# Designing a nanobody against OLC1v1000770C1

How can one small protein satisfy a surface that mixes oily side chains, charges and backbone groups in need of hydrogen bonds? That is the problem at this site on OLC1v1000770C1, from Oldenlandia corymbosa var. corymbosa. Our binder is a nanobody. However plausible they seem, all structures and binding effects here are predictions, not measurements.

Target, possibly a single domain: MQLFVPVLANDHYYLYVFNMLDGRVEVLDNMDTAIKHNIPFVAKYGETYNFLVEPFARYANSQRAIVAYARLRKLKEPKIIDLPWSNSENKTDCAVYMMCHMKTYKAGVDGYNCGIPPIGRTTRQKDAHQNKLDKLRIKYLT

Starting nanobody: QVQLQESGGGLVQAGGSLRLSCAASGNIVSRYGMGWYRQAPGKEREFVAAINTSGTTYYADSVKGRFTISRDNAKNTVYLQMNSLKPEDTAVYYCASLYNDYWGQGTQVTVSS

Numbering is sequential along each chain. Every swap is in the binder, and each mutant is compared with the baseline, the best design so far.

## 1. D101I/Y102T

This pair of CDR3 swaps is predicted to weaken binding greatly. Binder D101 forms a salt bridge with target K36 and hydrogen bonds with target H37 and S88, while Y102 rests against target K91. The mutant has no reliable pose. Isoleucine cannot make those polar links, but either swap could be responsible.

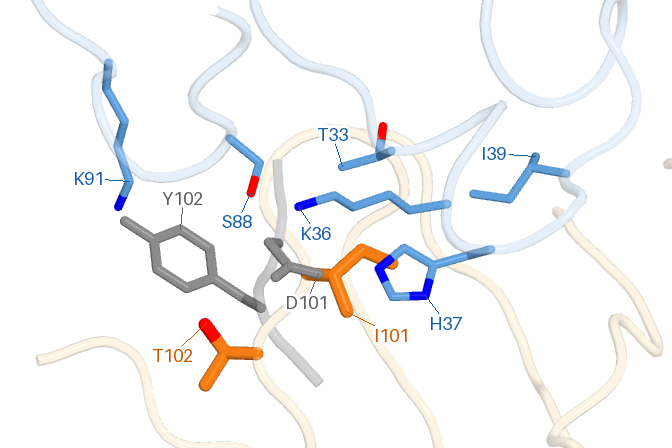
D101I/Y102T near target K36, H37, S88 and K91, with old side chains gray, new ones orange and target residues blue. Each close-up shows one of several predicted models, with close polar atoms joined by dashes; the description keeps to bonds found in a majority of the models.

## 2. Y58F/D101L

These swaps are predicted to be very harmful. Binder Y58, in CDR2, lies against target V42 and A43, and phenylalanine keeps its ring. Again no dependable pose emerges. Both mutants so far replace D101 with a hydrocarbon, which makes its lost polarity the likely cause.

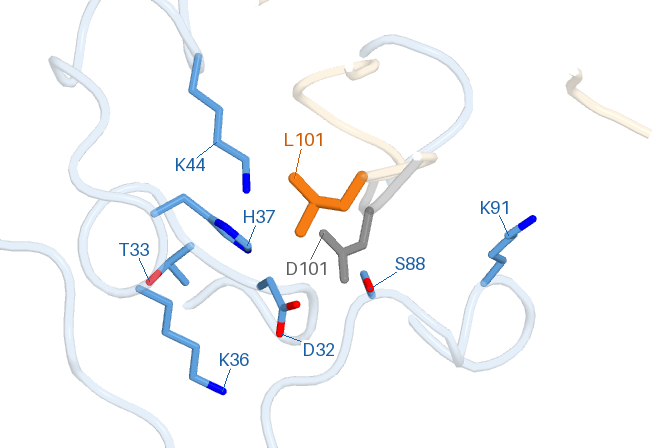
D101L with target T33, K36, H37 and S88.

## 3. A50P

A50P is predicted to leave binding about unchanged. In CDR2, alanine only grazes target A43, whereas proline sits against it. Binder Y32 also gains contact with target D11. The extra contact brings no clear benefit, so the baseline stays.

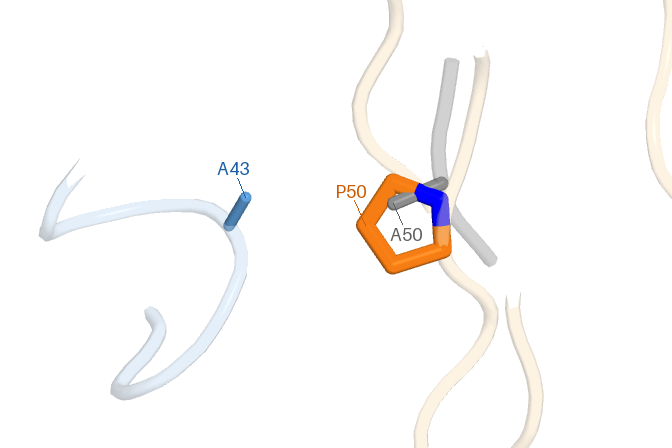
A50P beside target A43.

## 4. G33N

G33N is predicted to strengthen binding and becomes the baseline. This CDR1 glycine has no stable target contact. Asparagine hydrogen-bonds to the backbone of target K44, while its own backbone bonds to target N10. Neighboring binder Y32 also engages target N10 and D11. These gains apparently outweigh the loss of the bonds from binder T53 and Y99 to target N10, and of D101's salt bridge.

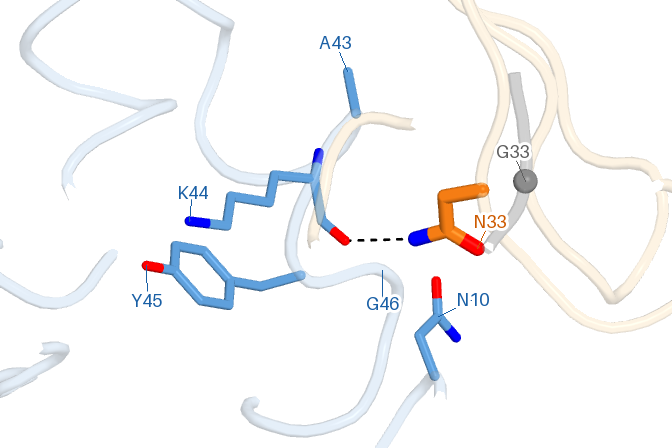
G33N among target N10, A43, K44 and Y45.

## 5. Y99F

Y99F, in CDR3, is predicted to be helpful and is carried forward. Both rings nestle among target A9, N10, H12, Y14, K44 and Y45, but only tyrosine hydrogen-bonds to target Y14. Burying a hydroxyl means stripping away its water, and this bond may not repay that cost.

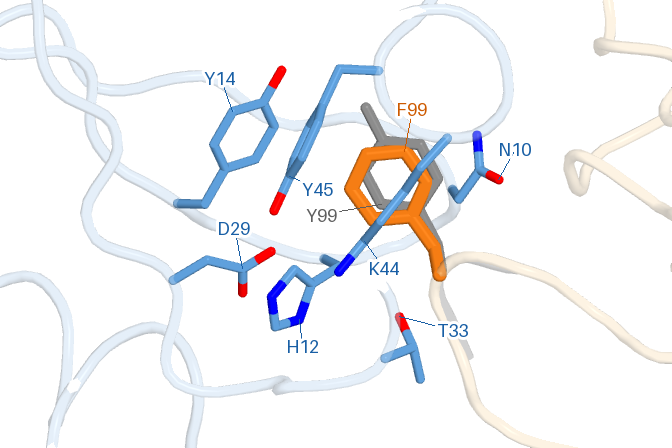
Y99F with target N10, H12, Y14, K44 and Y45.

## 6. Y32R/T53R

Together, these swaps are predicted to weaken binding. Binder R32 turns tyrosine's hydrogen bond with target D11 into a salt bridge. In CDR2, T53 merely brushes target N10, while R53 pairs with target E47 and bonds to target T48. However, binder F99 loses target A9, and Y58 loses a bond to target V42's backbone. The new charge pairs may not offset those losses.

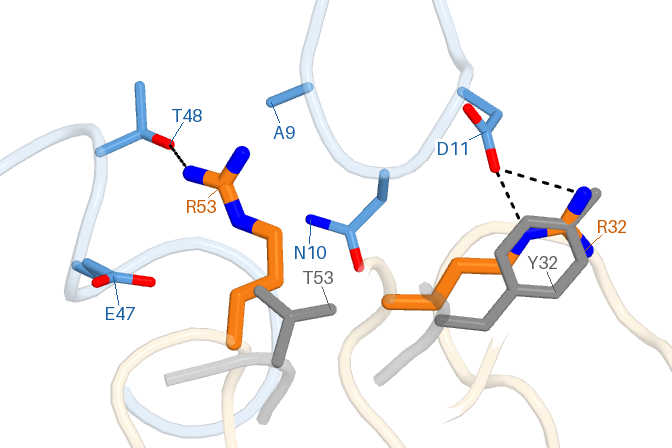
Y32R/T53R near target N10, D11, E47 and T48.

## 7. L98Y

L98Y, in CDR3, is predicted to be harmful. Tyrosine retains leucine's backbone bond to target T33 and its packing with target I39 and A43, and adds a hydrogen bond to the A43 backbone. The contacts do not explain the outcome, though the ring may be too bulky.

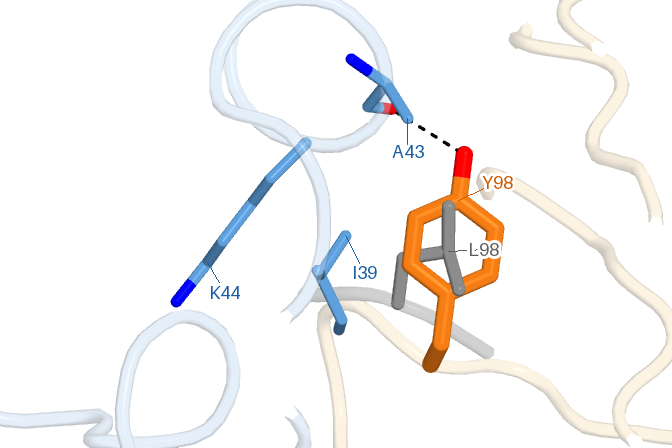
L98Y with target I39, A43 and K44.

## 8. N33G

The reversal N33G is predicted to weaken binding sharply. Glycine gives up asparagine's hydrogen bonds to target N10 and K44, keeping only a faint touch on N10. Binder F47, F99 and N100 lose contacts too, suggesting that N33 steadies the wider interface.

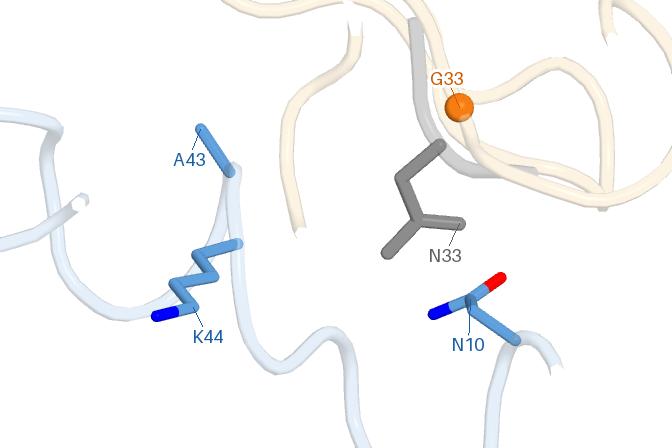
N33G near target N10, A43 and K44.

## 9. N33L

N33L is predicted to be very harmful, and it yields no trustworthy pose. Leucine is close to asparagine in size, but its side chain cannot hydrogen-bond to target K44's backbone. Filling the space seems insufficient without the amide.

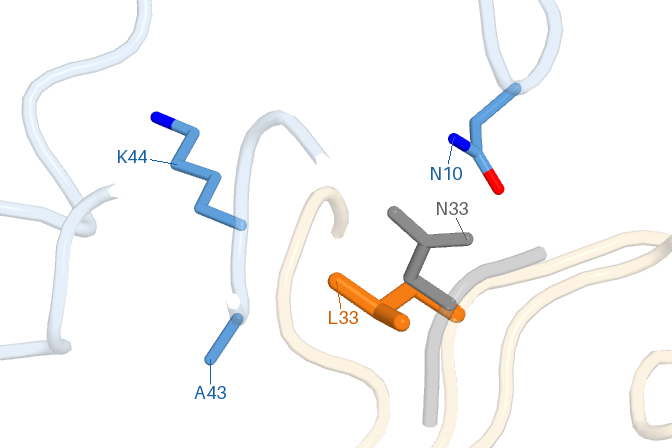
N33L near target N10, A43 and K44.

## 10. Y32D/F99Y

This combination is predicted to weaken binding. Binder D32 loses tyrosine's hold on target D11, perhaps through charge repulsion, and hardly reaches target N10. Y99 bonds to target K44's backbone but lacks phenylalanine's contacts with target A9 and Y14. Both swaps may contribute.

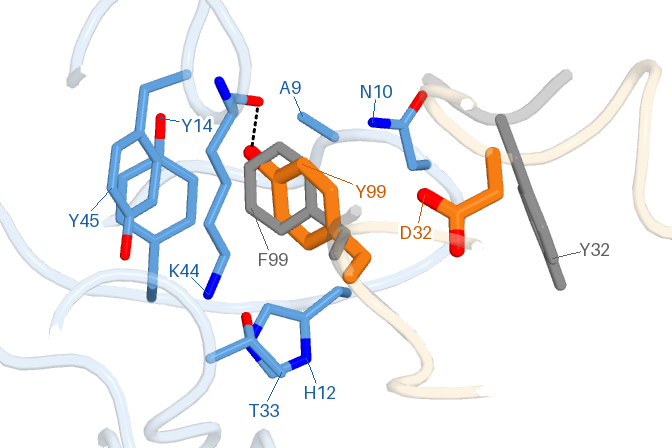
Y32D/F99Y with target A9, N10, Y14 and K44.

## 11. N52H/L98V

N52H/L98V is predicted to strengthen binding, and both swaps join the baseline. In CDR2, N52 only skims target G46, whereas histidine hydrogen-bonds to target A43's backbone. Valine keeps leucine's links to target T33 and I39 but packs against target K44 instead of A43. Binder D101 trades its bond to target H37 for contact with target M31 and a salt bridge with target K91. Neither swap can be credited alone.

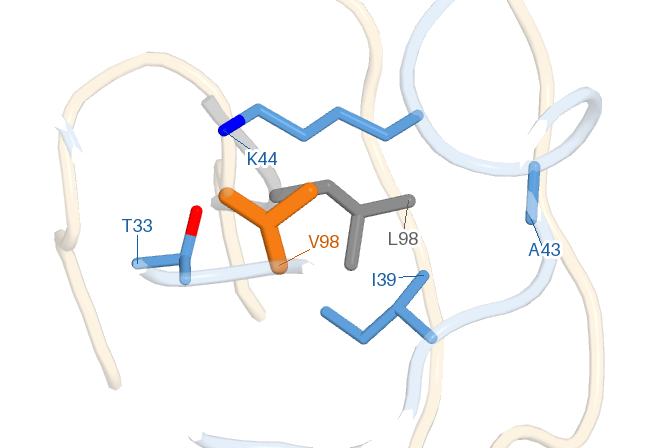
L98V with target T33, I39, A43 and K44.

## 12. Y58V/Y102Q

These swaps are predicted to be harmful. Valine still meets target V42 but cannot make binder Y58's hydrogen bond to target E47. Glutamine loses Y102's packing on target K91, and binder H52 lets go of target A43. Either tyrosine, or both, may matter.

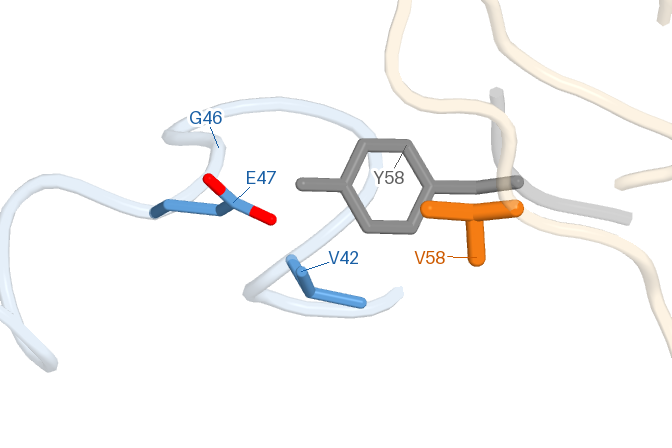
Y58V near target V42, G46 and E47.

## 13. F99Q

F99Q is predicted to weaken binding. Glutamine still touches target N10, H12 and K44 but loses target A9, Y14 and Y45. Binder N33 and Y58 also lose hydrogen bonds. A flexible polar chain seems a poor substitute for a broad ring.

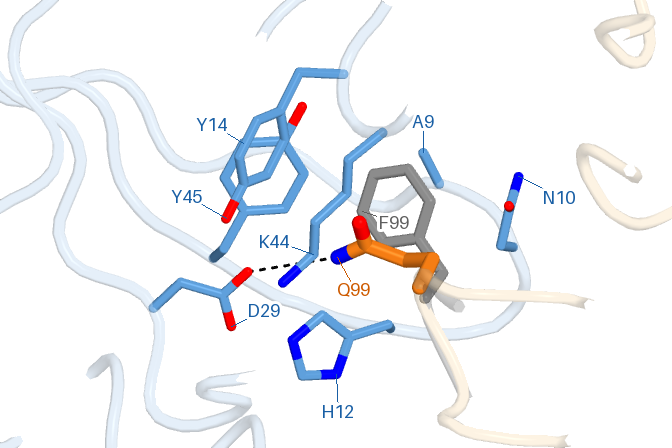
F99Q among target A9, N10, H12, Y14, K44 and Y45.

## 14. H52Y/F99Y

H52Y/F99Y is predicted to be harmful. Binder Y52 bonds to the backbone of target V42 instead of A43 and lies against target G46 and E47, while binder Y58 loses its bond to E47. Y99 keeps phenylalanine's packing and bonds to target Y14. Mutant 5 casts suspicion on that hydroxyl, leaving the effect of H52Y uncertain.

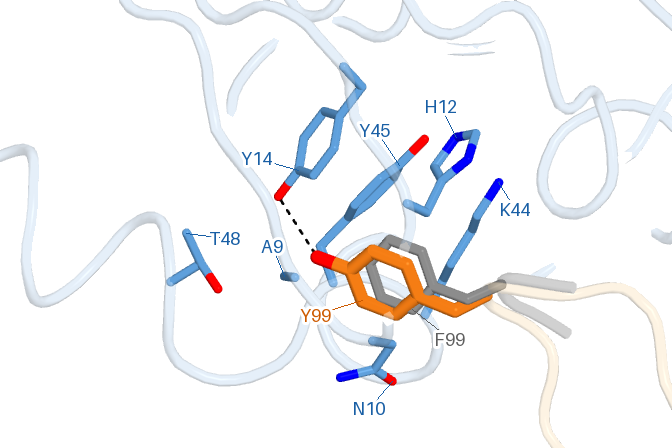
F99Y with target H12, Y14, K44 and Y45.

## 15. R31K

R31K, in CDR1, is predicted to be harmless, though no improvement, so arginine stays. Lysine loses the salt bridge with target D11 and only brushes target N10. That bridge appears to contribute little.

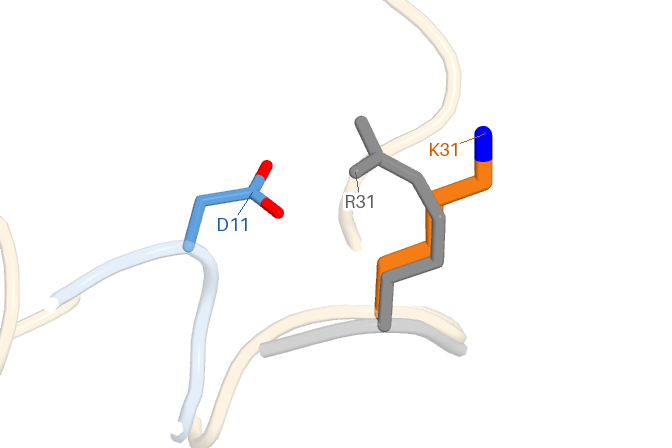
R31K beside target D11.

## 16. D101Q

D101Q is predicted to weaken binding. Glutamine touches target K91 and bonds to target N10's backbone, but loses aspartate's salt bridge with K91 and its contacts with target M31, T33 and S88. Framework contacts shift as well. This isolated swap suggests that polarity is not enough: aspartate's charge or short reach matters.

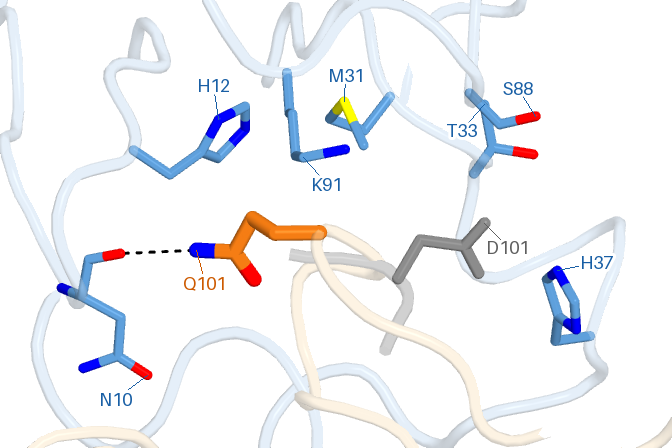
D101Q with target N10, M31, T33, S88 and K91.

## 17. Y32R/F99D

This pair is predicted to weaken binding severely. Binder R32 forms a salt bridge with target D11 but loses tyrosine's packing. D99 replaces all the ring's contacts with a hydrogen bond to target N10, and binder N33 loses hold of that residue. A charge probably suits position 99 poorly, although the swaps are not separated.

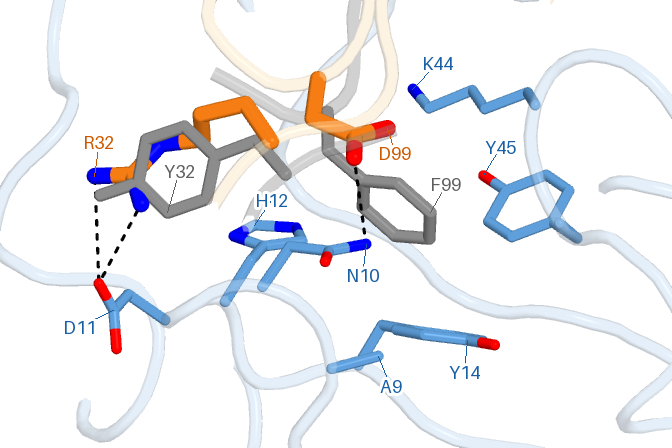
Y32R/F99D with target N10, D11, H12, Y14 and Y45.

## What the target wants

The best design is mutant 11, carrying G33N/N52H/L98V/Y99F. Its modelled interface is confident, and it is predicted to bind far better than the starting nanobody.

Final nanobody: QVQLQESGGGLVQAGGSLRLSCAASGNIVSRYNMGWYRQAPGKEREFVAAIHTSGTTYYADSVKGRFTISRDNAKNTVYLQMNSLKPEDTAVYYCASVFNDYWGQGTQVTVSS

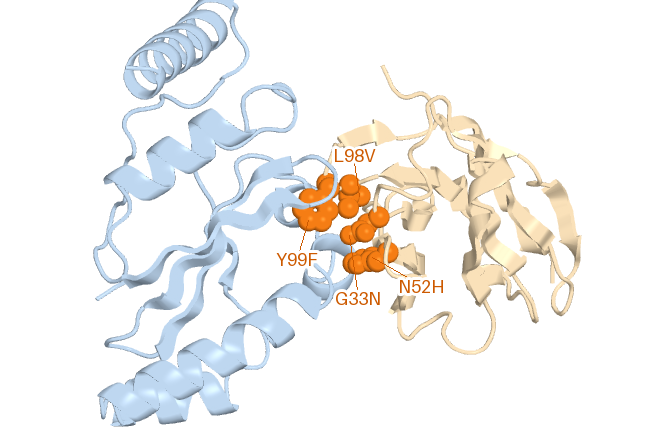
The final complex, with the target pale blue, the binder pale orange and side chains that differ from the start as orange spheres.

The predictions favor three anchors on the binder: a small amide, N33, linking target N10 and K44; a nonpolar ring, F99, against target H12, Y14 and Y45; and a short acid, D101, near target S88 and K91. They also favor H52 with V98 and the retention of tyrosines 32, 58 and 102, though that evidence comes from paired swaps. Binder positions 31 and 50 tolerate the changes tried.

They argue against glycine or leucine at binder position 33, a bulky ring at 98, polar groups at 99, and uncharged replacements at 101. Added salt bridges and hydrogen bonds do not guarantee stronger predicted binding, so judge each by what it displaces.